# Editing a minibinder against a Rhizobium/Agrobacterium NUDIX hydrolase

Target sequence: MLDEREKASAVTEAEVQQAGAICLRRSKRELQVLLVTSRRTGRWGLPKGHVEPDETTAEAAAREAFEEGGVRGKVSDQPFGSFHYVKGSPGRAYRVTAHVLVARSSSKLFPEQQVRRTKWFPIDQAVREAANPGLQDLLSKLAHEPICQTMAPHR

Starting binder: MKIYKLEIFSQDEDGKEKLLRRVESDDPEEFVKQAREALEKVFGDKPEAEDIIEALIEALSADLDRGDRTYSFEFDDKLYVVRFEN

Computed backbone of the complex, before any changes:
Amino acid sequence: MLDEREKASAVTEAEVQQAGAICLRRSKRELQVLLVTSRRTGRWGLPKGHVEPDETTAEAAAREAFEEGGVRGKVSDQPFGSFHYVKGSPGRAYRVTAHVLVARSSSKLFPEQQVRRTKWFPIDQAVREAANPGLQDLLSKLAHEPICQTMAPHR
Amino acid sequence: MKIYKLEIFSQDEDGKEKLLRRVESDDPEEFVKQAREALEKVFGDKPEAEDIIEALIEALSADLDRGDRTYSFEFDDKLYVVRFEN
Repeated sequence: MLDEREKASAVTEAEVQQAGAICLRRSKRELQVLLVTSRRTGRWGLPKGHVEPDETTAEAAAREAFEEGGVRGKVSDQPFGSFHYVKGSPGRAYRVTAHVLVARSSSKLFPEQQVRRTKWFPIDQAVREAANPGLQDLLSKLAHEPICQTMAPHR
Repeated sequence: MKIYKLEIFSQDEDGKEKLLRRVESDDPEEFVKQAREALEKVFGDKPEAEDIIEALIEALSADLDRGDRTYSFEFDDKLYVVRFEN
């Protein structure tokens, strides 16, 4: 039987660990999600990136929200879910742990502003615009969560 | 007893998924063997696909008990979706 360290190392080598932020805001009585374009394909997805050795997935999600989307806010410590993709050359599987982040501010000056488009979508449109089927599933699930109910405009 | 299942889909330009292959087994080693064979049947002998197939099989086989997962990837300008259940 592999010890805990060997098992954890094998899983890490099999999948690259990433974290992403589902950035939420309330605008004009509607709940919106930030999507950013992938640098390679230009398709809409979450701000996301590799988890650094000394980061939690929540910390990485918050960092990437700013680096890729210019957003700062309150990130949930608990992951909302995850989604996966595979890329070739070289072949690698990626797991993205997604955390909800309630936006407090948005800036046009952020590290990747020149190579990323960003856009706030109404949550139903974000579900349709997200390129990854797993991300579409997560955003659809999020649309029915209590946080979306409590953030809905009522004044 | 777990039943491991993998389904391979292609996705058209309207986002509709077409099932290409399906694998089921309650034996984890037999499942991984059949999953690899199914992926190879879909992509044939194209050398550029081996890279993606190996990465997917490594990710799945590293922890078959981690729960349901959906992987997407592009090959030959088409999107493919692999859905895993346990």

All structures and changes in binding described here were predicted by computation, not measured.

## 1. R69Y

The binder's R69, in strand 3, lay against target H84. With R69Y, predicted association deteriorated sharply relative to the starting binder, which remained the parent sequence, the best design so far. The mutant could not be placed reliably on the target. A rigid ring may fit here less well than flexible, charged arginine.

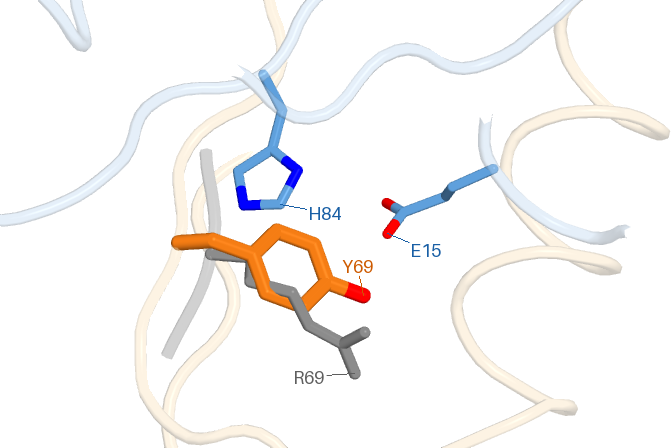
R69Y near target E15 and H84, with the old side chain gray, the new one orange and target residues blue. The close-ups each come from a single predicted structure, whose polar contacts are dashed; a bond that most other predictions lack is treated as absent in the text.

## 2. Q11P

The binder's Q11, in strand 1, grazed target P133. For Q11P, predicted affinity fell below that of the parent sequence. Proline made no lasting contact, and binder D51 lost its hydrogen bonds to the backbone of target S89 and G91. Lacking an amide hydrogen, proline may have distorted the sheet.

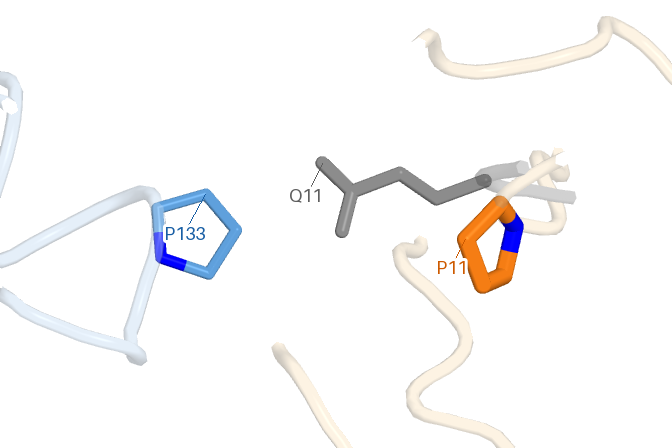
Q11P near target P133.

## 3. F31L, D65S and R66K

Binder F31, in helix 1, and D65, in a loop, had no steady target partners, whereas neighboring R66 formed a salt bridge with target E15. These edits pushed predicted binding steeply downward. No dependable complex emerged. Lysine kept the charge but may have bridged less well, or F31L may have loosened the fold.

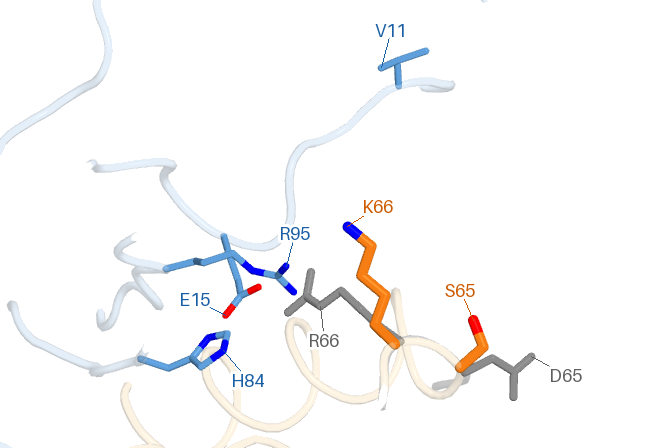
R66K and D65S near target V11, E15, H84 and R95.

## 4. E58G, Y71F and E74H

Binder E58, in helix 2, brushed target A14. In strand 3, Y71 hydrogen-bonded to target E15 and touched H84 and V86, while E74 paired with target R43. The combination was predicted to reduce affinity. G58 lost contact, F71 retained only H84, and H74 merely skimmed R43. Binder D51 also lost its hydrogen bonds. These polar losses probably outweighed new contacts from binder L56 and T70.

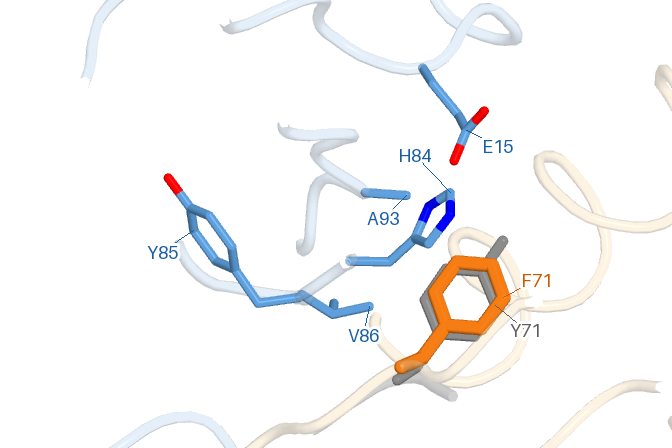
Y71F near target E15, H84, V86 and A93.

## 5. S72Y

Binder S72, in strand 3, paired backbone to backbone with target V86, hydrogen-bonded to N132 and touched P133. Predicted binding strength for S72Y was higher, and this mutant became the parent sequence. Tyrosine kept the backbone pairing and lay across target A131, N132 and P133, while binder L56 reached target V86. The ring's broad surface probably more than repaid the lost N132 hydrogen bond.

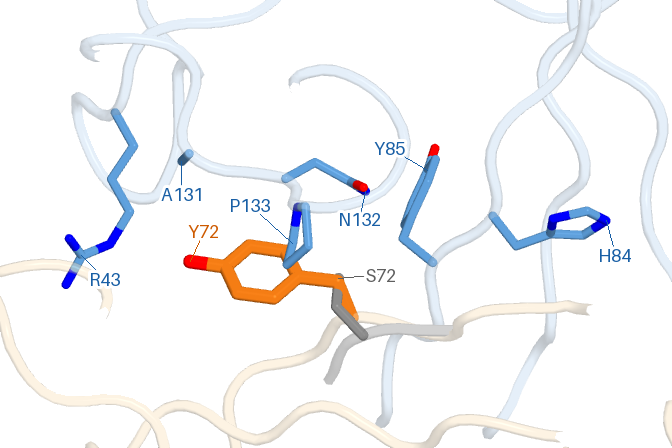
S72Y near target A131, N132 and P133.

## 6. D51N, I52V and Y71Q

In helix 2, binder D51 hydrogen-bonded to the backbone of target S89 and G91, and I52 rested on V86 and G88. Binder Y71 contacted target E15, H84 and V86. With these edits, modelled association deteriorated greatly. The binding mode became uncertain. Removing a charge, a methylene group and a ring together may have weakened several supports at once.

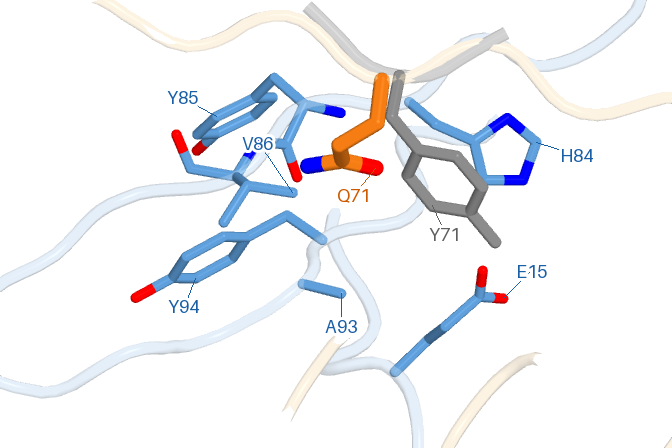
Y71Q, overlaid on the parent sequence's pose, near target E15, H84 and V86.

## 7. D51H

Binder D51 held the target's S89–G91 loop through hydrogen bonds and close packing. For D51H, predicted affinity fell. Histidine kept only a contact with target P90, suggesting that its ring could not replace a compact carboxylate as a partner for the loop's backbone.

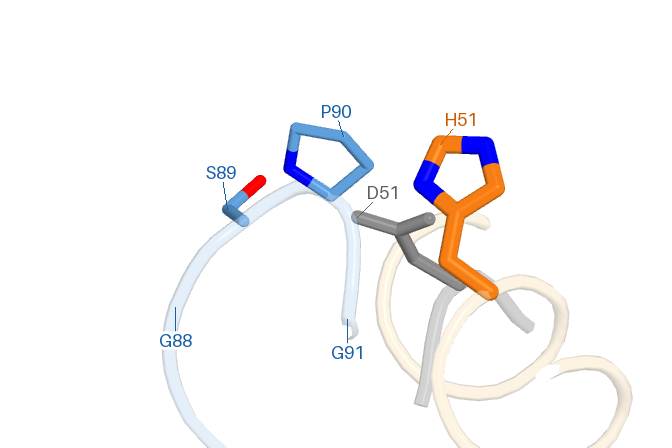
D51H near target S89, P90 and G91.

## 8. T70V

Binder T70, in strand 3, lightly touched target H84 and P133. T70V left predicted binding essentially unmoved and was not retained. Valine, similar in shape, still made only glancing contacts, now including target G134 and D137. The threonine hydroxyl apparently contributed little.

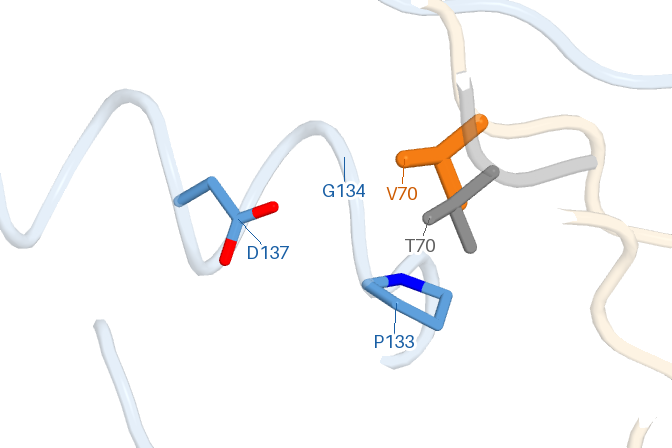
T70V near target P133, G134 and D137.

## 9. D51E

This edit lengthened binder D51, the partner of the target's S89 and G91 backbone, by one methylene group. It was predicted to reduce affinity severely. No credible bound arrangement was found. Since the charge was unchanged, this result and D51H together suggested that the loop required aspartate's particular reach and shape.

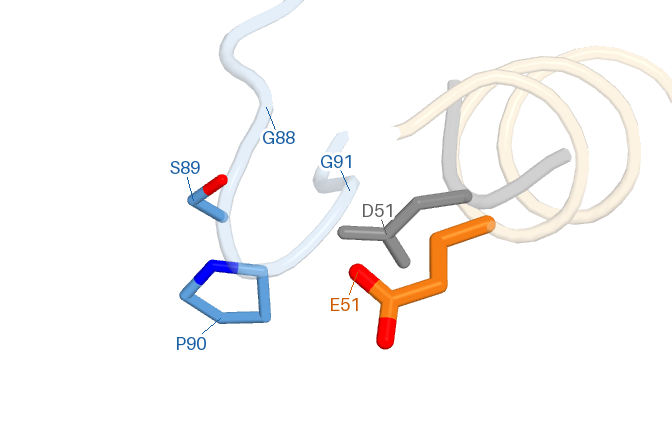
D51E, overlaid on the parent sequence's pose, near target S89, P90 and G91.

## 10. I52Q, A55R and A62Y

Along binder helix 2, I52 touched target V86 and G88, A55 sat against G91 and R92, and A62 grazed A14. The mutant's predicted binding strength was far below that of the parent sequence. Its position on the target was unresolved. Plausible causes included a polar group against V86, crowding by larger side chains and repulsion from target R92.

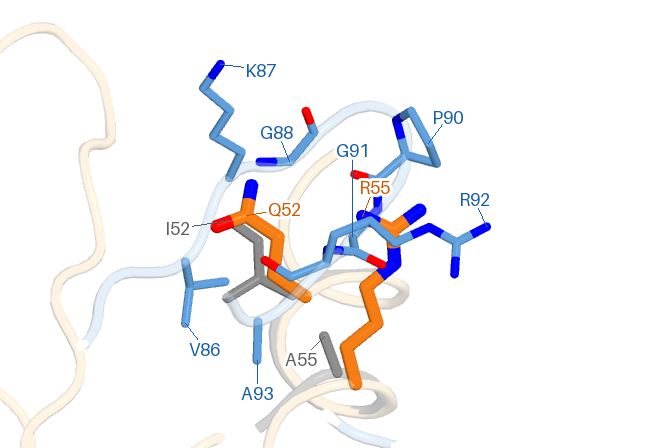
I52Q and A55R, overlaid on the parent sequence's pose, near target V86, G88, G91 and R92.

## 11. Q11R, E58G and A59D

Binder Q11 skimmed target A131 and P133, while E58 and A59, in helix 2, met target A14 and E15 respectively. With these edits, predicted association deteriorated markedly. No trustworthy complex formed in the model. Aspartate may have repelled E15, and glycine may have destabilized the helix, but no edit was tested alone.

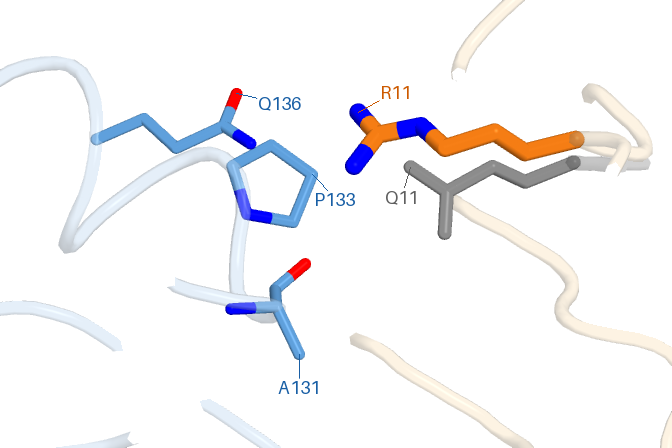
Q11R, overlaid on the parent sequence's pose, near target A131 and P133.

## 12. L79Q

Binder L79, in strand 4, leaned against target R43. For L79Q, predicted affinity rose, making this mutant the parent sequence. Glutamine kept that contact. Binder E13 gained a salt bridge to R43, Q11 a hydrogen bond to the target A131 backbone, and Y72 a backbone bond to target H84. A polar neighbor may have suited the charged arginine better than leucine did.

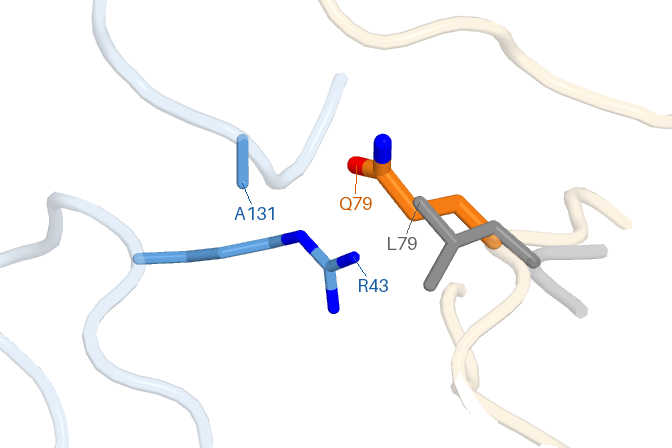
L79Q near target R43 and A131.

## 13. E54S, A59V and T70I

Binder E54, in helix 2, had no steady partner, A59 touched target E15, and T70 brushed target H84 and P133. The edits pushed predicted binding upward, and all three entered the parent sequence. S54 remained unengaged, V59 spanned target A14, E15 and A93, and I70 settled against P133. Binder A62 reached target A10 and V11. Fuller nonpolar packing probably outweighed the loss of the Y71–E15 and Y72–H84 hydrogen bonds, though no single edit could be credited.

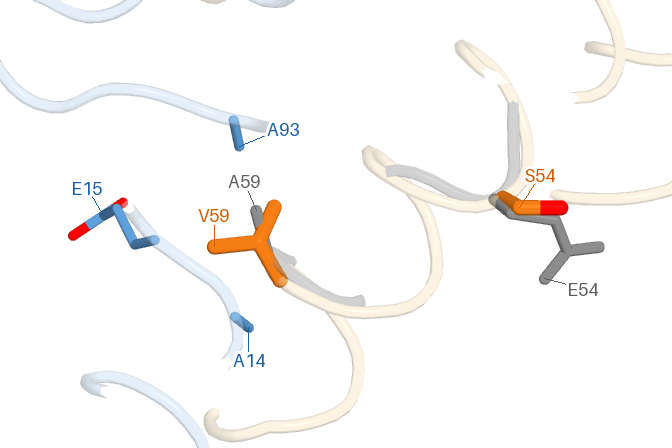
A59V and E54S near target A14, E15 and A93.

## 14. A62V

Binder A62, in helix 2, rested on target A10 and V11. A62V was roughly affinity-neutral in the prediction, and the parent sequence stayed unchanged. Valine touched the same two residues, so its extra bulk apparently found little more to cover.

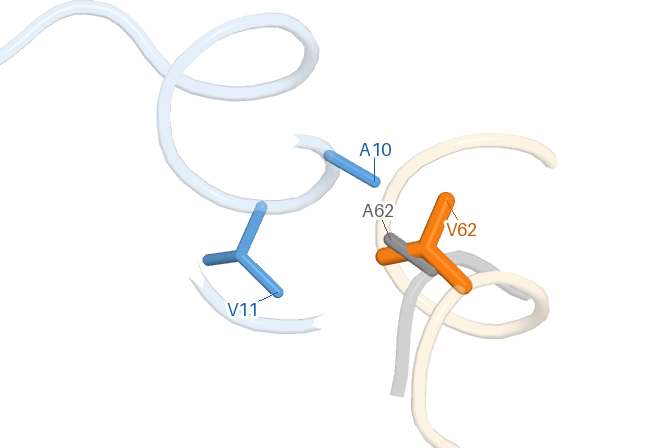
A62V near target A10 and V11.

## 15. D63E, Y71Q and E74D

Binder D63, in a loop, grazed target K7 and V11. Binder Y71 lay on target H84 and V86, and E74 bonded to target T41 and R43. Predicted binding strength was much lower than for the parent sequence. The mutant had no well-defined placement. Aspartate may have been too short for its partners, and Y71Q again removed an aromatic surface.

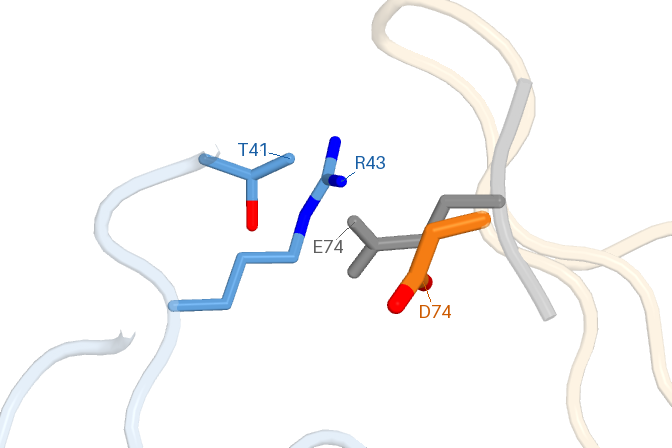
E74D, overlaid on the parent sequence's pose, near target T41 and R43.

## What the predictions favor

The best design carried E54S, A59V, T70I, S72Y and L79Q, and was predicted to bind far better than the starting binder.

Final binder: MKIYKLEIFSQDEDGKEKLLRRVESDDPEEFVKQAREALEKVFGDKPEAEDIISALIEVLSADLDRGDRIYYFEFDDKQYVVRFEN

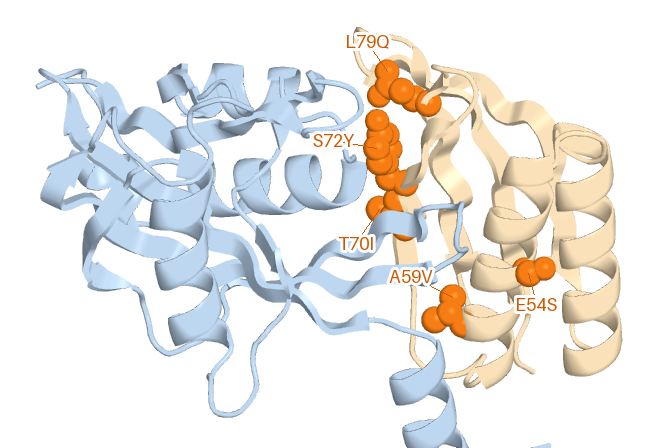
The final complex, with the target pale blue, the binder pale orange and side chains changed from the start as orange spheres.

The predictions favor a binder strand paired with target V86 and flanked by tyrosines: Y71 against target H84 and V86, and Y72 across A131–P133. On binder helix 2, they favor aspartate at 51 for the target's S89–G91 loop, with modest nonpolar side chains at 52, 55, 59 and 62. Around target R43, they favor binder E13, E74 and a polar Q79. Binder R66, paired with target E15, and R69, against target H84, also appear worth keeping.

The edits to avoid are proline at binder position 11, tyrosine at 69, and histidine or glutamate at 51. Evidence from combined edits alone also cautions against removing the ring at 71, shortening E74, or placing bulky or charged side chains on the contact face of helix 2.